Student: The target is the pyruvate dehydrogenase complex repressor.

Target sequence: MSSAFPPLEPRGSVLGDEVYQLLGQAIIDGTLAPGQRLRDQDLAADLGVSRTPVREALQRLEFSGVVEVLPARFTRVSAPTDKSQSDLFELVGYLMGITLHMSLARCDDETHARLVGEADTLVAASLADDYEALIAASIDFFTQLTFASGNTAVLKFMREAQIAIRRNLRAWRPGVACPIHRSDLYQQFRDAVARRDATTGEAVLREIHGLGRAAAETVDG

Starting minibinder: DDDSDTYSDADIAPIQAMDDNPEKAFAFFYLMQKVFKALVELAGGQPPTPSLKARIRRRVVKKFARNPELTLEEALATARKVLAEN

The two are predicted to dock like this:
């Protein structure tokens, strides 16, 4: 029985995902600068592909917010704003907490030990007052946490969100400025991960991100 | 050819199947993150160029799509082979 819609050629989809990753990386590292005009014909020529996979990649980048399209006017790399960055960091902070619950409940002892080791790296980076190291360690921890969640919806969402998150991460700062207090929070987080205590870990993570503690502190038992 | 920087017709279906499977797609992303981190460490902190990253990714995805149990060591061996061809 034939389909009313023949399937698209798989090569175009594979090339579309590859182009998406290459353009996304160029946006992350600044090779394609904020405000820079993007023309699918020029990009296709540069990449040695047809315009179709380029258009598909640009649509995905637009959905994630790193490309902006105004029909008949332009396609360009978007410029982050203070608001767009703070909104993204707020979302990521809450998502890490949700993901912590799924992952600590499900992960095996080998994965758990690896997560604790990565949390030790977070503590060390905070103690060193080294934001580049802290961001790198946060990427590693969250990536492994997401994989350990075993939740296909989380995996799919986070794969699509990575370009926008990574583009903006250099501007991210913990919501707690005092290095001593910040490092104590990261130590508390590491200890919560080690105990598989997702509730405490989530509450501490929200404070690190400037989201504050959950309303659970208003509950007297 | 697993050692080519281009996709053959035989490469396409496995890669598409990988991309459509959220668990495999994320596992490949994480494997590549580990590969590039290890290459930066081996090069004294200097990351590969974007072009070189793309070439490495193409070679590794061909192997991973057919064998999702591909280890970091095997992926690094593939990456080092690409580096040696410069």
């Amino acid at each position: 029985m034939s389909s009313a819609f023949p399937p698209l050629e798989p090569r175009g989809s594979v090339l579309g995902d590859e182009v998406y990753q290459l353009l996304g990386q160029a946006i992350i590292d600044g090779t394609l600068a904020p405000g820079q005009r993007l023309r699918d014909q020029d990009l296709a020529a540069d990449l040695g592909v047809s315009r179709t996979p380029v258009r598909e990649a640009l649509q995905r980048l637009e959905f994630s917010g790193v490309v902006e399209v105004l029909p008949a006017r332009f396609t360009r790399v978007s410029a982050p704003t203070d608001k767009s960055q703070s909104d993204l960091f707020e979302l990521v902070g809450y998502l890490m907490g949700i993901t912590l619950h799924m992952s600590l409940a499900r992960c095996d002892d080998e994965t758990h030990a690896r997560l604790v080791g990565e949390a030790d790296t977070l503590v060390a980076a905070s103690l060193a007052d080294d934001y580049e190291a802290l961001i790198a360690a946060s990427i590693d921890f969250f990536t492994q946490l997401t994989f350990a969640s075993g939740n296909t919806a989380v995996l799919k969402f986070m794969r699509e969100a990575q370009i926008a998150i990574r583009r903006n991460l250099r501007a991210w700062r913990p919501g707690v400025a005092c290095p001593i207090h910040r490092s104590d929070l990261y130590q508390q987080f590491r200890d919560a991960v080690a105990r598989r205590d997702a509730t405490t870990g989530e509450a501490v993570l929200r404070e690190i991100h400037g989201l504050g503690r959950a309303a659970a502190e208003t509950v007297d038992g | 050819d697993d050692d080519s920087d281009t996709y053959s017709d035989a490469d396409i279906a496995p890669i598409q199947a990988m991309d459509d499977n959220p668990e495999k797609a994320f596992a490949f992303f994480y494997l590549m993150q580990k590969v590039f981190k290890a290459l930066v460490e081996l090069a004294g902190g200097q990351p590969p160029t974007p072009s070189l990253k793309a070439r490495i990714r193409r070679r590794v995805v061909k192997k991973f799509a057919r064998n999702p149990e591909l280890t970091l060591e095997e992926a690094l061996a593939t990456a080092r082979k690409v580096l040696a061809e410069n």

Tutor: All the structures and binding effects here come from computation, not measurement.

Student: Is the Pro22 to Asn variant a weaker or stronger partner for the target?

Tutor: Far weaker, by prediction. In the binder's second helix, Pro22 rests against target Thr152 and Lys156. With asparagine, no reliable pose emerges, so proline's compact ring or its restraint on the backbone may matter.

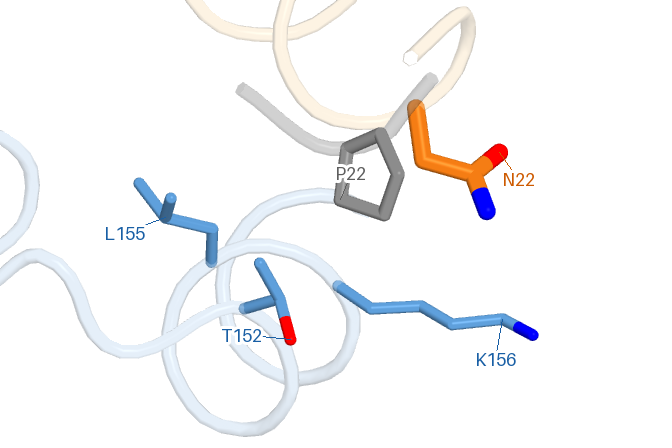
Pro22 to Asn on the earlier pose, with the old side chain gray, the new one orange, and target Thr152, Leu155 and Lys156 blue. Dashes in these pictures mark polar contacts in a single prediction; the text follows the consensus of the predictions, so the two can differ.

Student: Is the Phe26 to Gln variant expected to bind less well than the start?

Tutor: Yes, it is predicted to bind much less well. From the second helix, Phe26 nestles among target Thr143, Thr146, Phe147, Leu155, Met158 and Arg159. The variant cannot be placed with confidence, perhaps because a flexible amide is a poor substitute for a flat ring on this largely nonpolar patch.

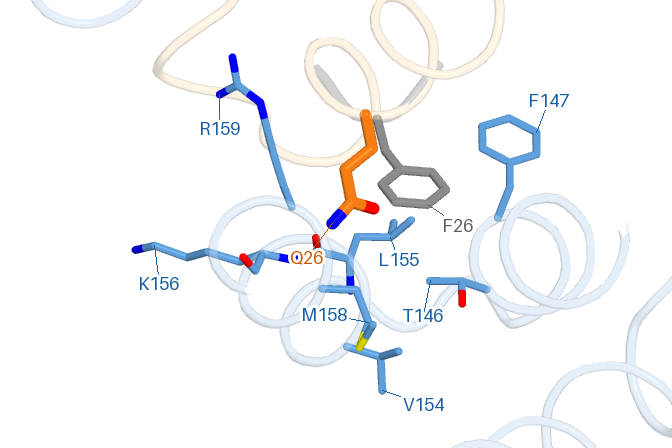
Phe26 to Gln on the earlier pose, near target Phe147, Leu155, Met158 and Arg159.

Student: Does Tyr7 to Ala weaken or strengthen the association?

Tutor: It greatly weakens the modelled association. Tyr7, in the loop before the first helix, lies against target Val14, Leu15 and Glu18. Alanine probably covers too little of that surface, and the binder's placement becomes uncertain.

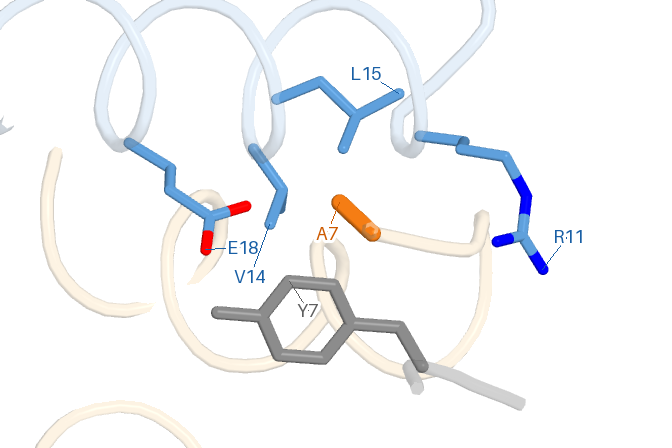
Tyr7 to Ala on the earlier pose, near target Arg11, Val14, Leu15 and Glu18.

Student: Does Gln33 to Leu reduce the binder's hold?

Tutor: Yes, the predicted hold is reduced. Gln33, in the second helix, has no steady partner in the starting design. Leucine meets target Leu22 and Leu47, but with the binder in a different pose, so the new contacts may come at the expense of the overall fit.

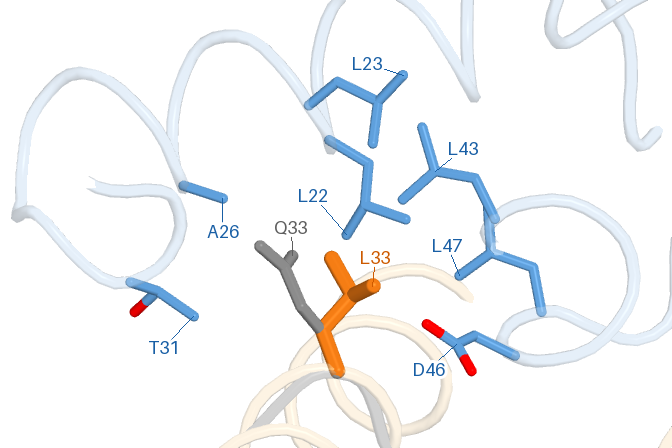
Gln33 to Leu, with the old binder laid onto the new pose, near target Leu22 and Leu47.

Student: Does Pro22 to Ala make a weaker or stronger partner?

Tutor: A far weaker one, the prediction says. Where proline touched target Thr152 and Lys156, alanine leaves no dependable pose. Being small and nonpolar seems insufficient, which points to proline's particular shape or rigidity.

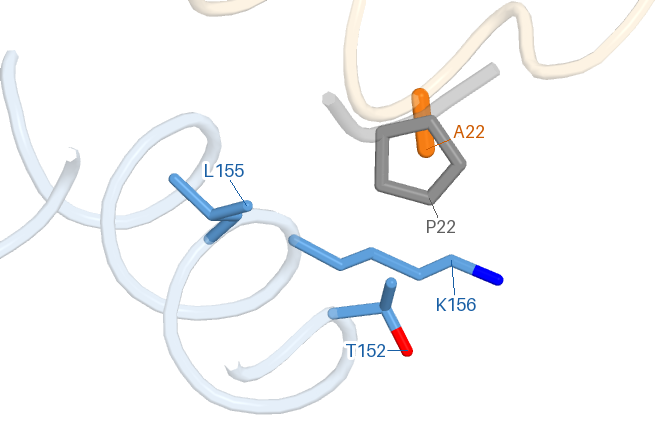
Pro22 to Ala on the earlier pose, near target Thr152, Leu155 and Lys156.

Student: Would the Asp19 to Leu variant be expected to bind less well than the start?

Tutor: No, it is predicted to bind much better. Asp19, in the first helix, forms a salt bridge with target Arg159 but sits near the negative charge of target Asp17. Leucine instead lies against target Val14 and Asp17, plausibly removing repulsion while adding nonpolar contact. Elsewhere, binder Tyr30 gains contact with target Phe147, while binder Asp9 and Ile12 let go of target Arg11. This becomes the best design so far.

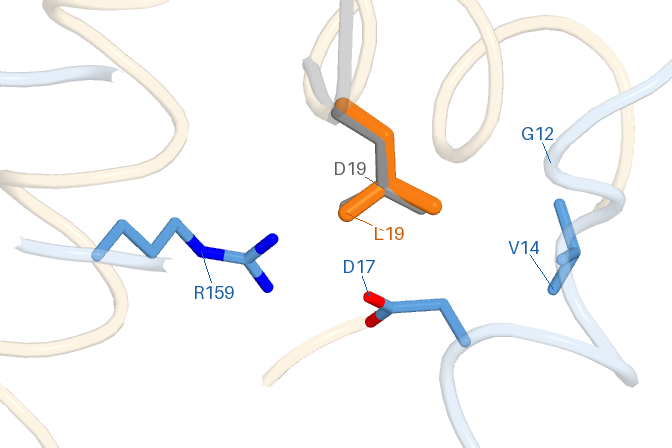
Asp19 to Leu beside target Val14, Asp17 and Arg159.

Student: With Leu19 kept, does Arg58 to Leu weaken or strengthen the association?

Tutor: It sharply weakens the computed association. Arg58, in the third helix, forms a salt bridge with target Glu18, which leucine only grazes. That acidic residue seems to call for a long, positive partner.

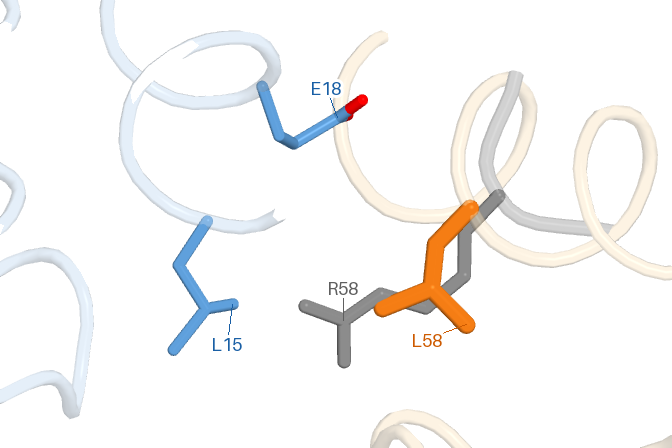
Arg58 to Leu beside target Leu15 and Glu18.

Student: Does Pro22 to Phe loosen the hold?

Tutor: Yes, the predicted hold is far looser. Proline touches target Thr152 in the best design so far, and phenylalanine yields no trustworthy arrangement. A larger nonpolar side chain apparently cannot replace proline's geometry either.

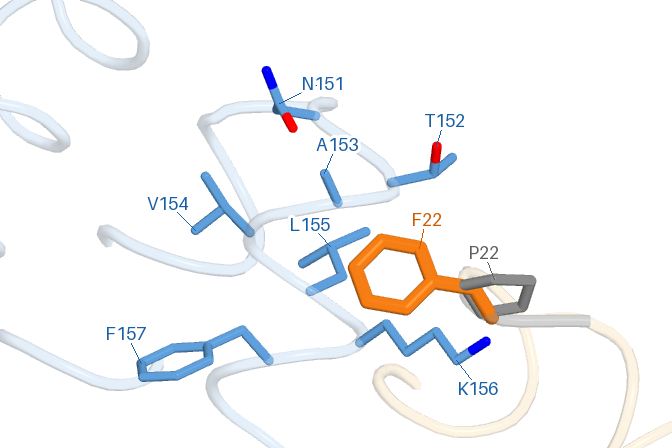
Pro22 to Phe on the earlier pose, near target Thr152, Leu155 and Lys156.

Student: Is the Glu23 to Gln variant a weaker or stronger partner?

Tutor: Weaker, as modelled. Glu23, in the second helix, touches target Thr152 and Leu155, while glutamine keeps only Leu155. Binder Lys53 also loses contact with target Gln25. Reduced packing may be responsible, since the glutamate had no salt bridge with the target to lose.

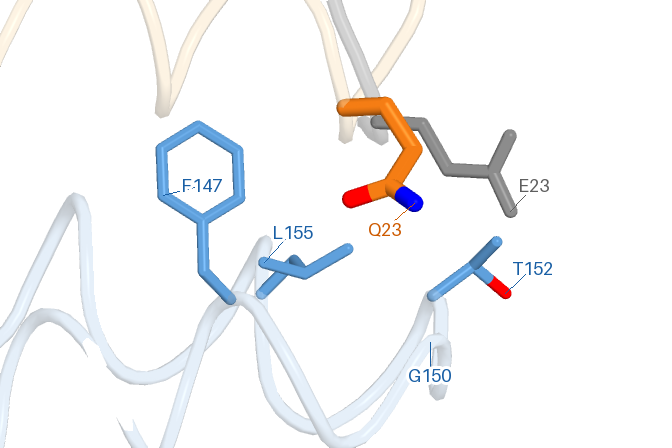
Glu23 to Gln beside target Phe147, Thr152 and Leu155.

Student: Is the Gln16 to Asp variant predicted to bind less well than the best design so far?

Tutor: Yes, it is expected to bind less well. Gln16, in the first helix, hydrogen bonds to the backbone of target Gly12 and leans on target Val14. The shorter aspartate scarcely reaches either. Binder Lys37, Lys53 and Arg57 lose contacts too, which may add to the cost.

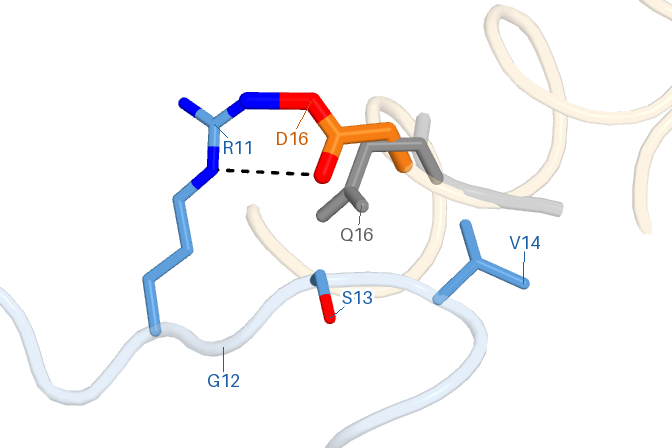
Gln16 to Asp beside target Gly12, Ser13 and Val14.

Student: Does Phe29 to Asp weaken or strengthen the association?

Tutor: It strengthens the predicted association. Phe29, in the second helix, rests on target Gln162. Aspartate makes a salt bridge with target Arg159 and a hydrogen bond with target Gln21, so an acid seems better suited to this polar spot. Binder Asp9 also regains its salt bridge with target Arg11, though binder Tyr30 loses some packing. Asp29 is carried forward with Leu19.

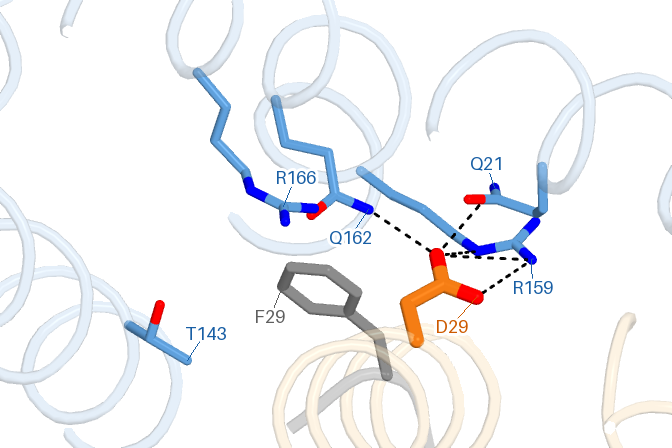
Phe29 to Asp beside target Gln21, Arg159 and Gln162.

Student: Does Pro50 to Leu reduce how well the binder holds on?

Tutor: No, the modelled hold becomes firmer. Pro50, in the third helix, only brushes target Thr31 and Leu47. Leucine reaches target Leu22, Leu23 and Leu47, probably burying more of that greasy cluster. Binder Phe36 and Lys53 also gain contact with target Gln25, and binder Pro47 with the target's Asp29. Leu50 joins the best design so far.

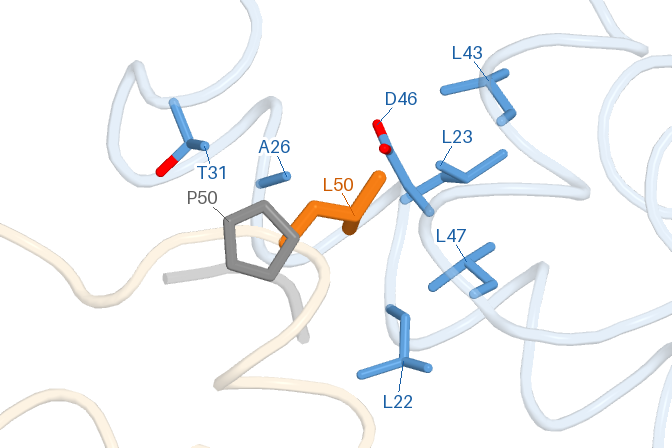
Pro50 to Leu beside target Leu22, Leu23, Thr31 and Leu47.

Student: Is the Gln33 to His variant a weaker or stronger partner?

Tutor: Apparently neither, by prediction. Gln33 now hydrogen bonds to target Gln162 and lies against target Arg166. Histidine keeps only the Arg166 contact, suggesting that the hydrogen bond adds little. Glutamine stays.

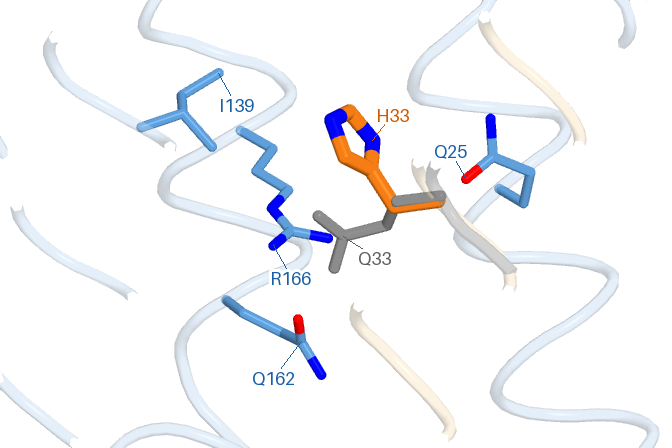
Gln33 to His beside target Gln162 and Arg166.

Student: Would the Gln33 to Phe variant be expected to bind less well?

Tutor: No, comparable binding is predicted. Phenylalanine gives up the bond to target Gln162 and touches target Ile139 as well as Arg166. The position seems tolerant in this design, whereas leucine came with a changed pose in the starting one. Glutamine again stays.

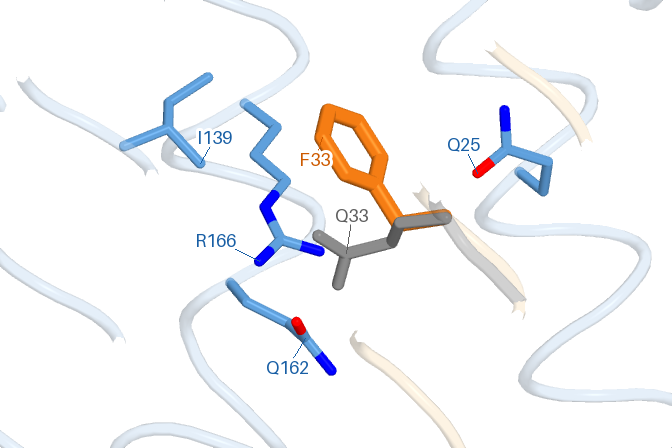
Gln33 to Phe beside target Ile139, Gln162 and Arg166.

Student: Does Phe26 to His weaken or strengthen the association?

Tutor: It does neither, as computed, so phenylalanine remains. Histidine loses contact with target Thr143, Thr146 and Arg159 but retains Phe147, Leu155 and Met158. A flat ring against these residues may be what counts. That would fit glutamine's poor showing, although that mutation was made in the starting design.

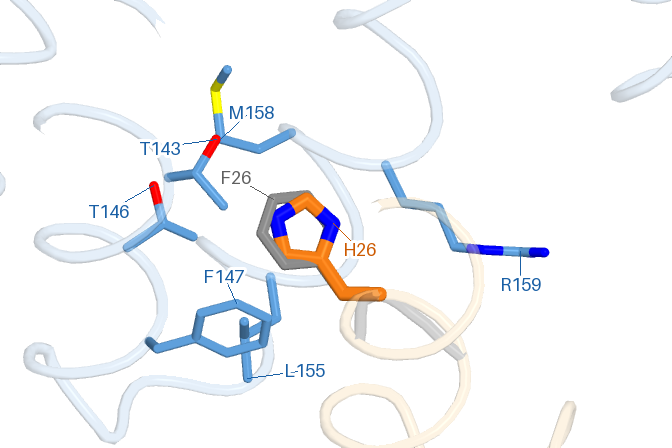
Phe26 to His beside target Phe147, Leu155 and Met158.

Student: Which design is best overall?

Tutor: The one combining Asp19 to Leu, Phe29 to Asp and Pro50 to Leu. It is predicted to bind far better than the start, with a confidently modelled interface.

Its sequence: DDDSDTYSDADIAPIQAMLDNPEKAFAFDYLMQKVFKALVELAGGQPPTLSLKARIRRRVVKKFARNPELTLEEALATARKVLAEN

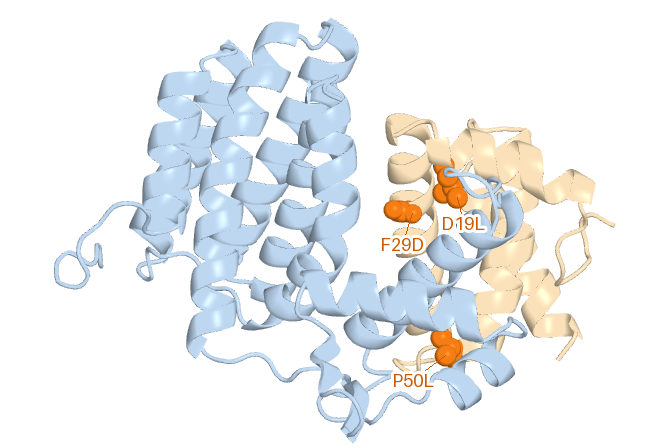
The final complex, with the target pale blue, the binder pale orange, and the changed side chains Leu19, Asp29 and Leu50 as orange spheres.

Student: What does this target want from a binder?

Tutor: The predictions favor side chains matched to each patch. For packing, they favor binder Tyr7 against target Leu15 and Glu18, Leu19 against target Val14, and Leu50 in the target's leucine cluster. Binder position 26 suits a flat ring, phenylalanine or histidine, against target Phe147, Leu155 and Met158.

Among polar contacts, they favor an acid at binder position 29 facing target Arg159, binder Arg58 facing target Glu18, and binder Gln16 hydrogen bonding near target Ser13. They also favor keeping binder Pro22 and Glu23, while position 33 has some latitude in the final design.

They weigh against placing a negative charge beside target Asp17, shortening the side chains at binder positions 7, 16 or 58, and counting a new nonpolar contact as a gain without checking whether the whole binder has moved.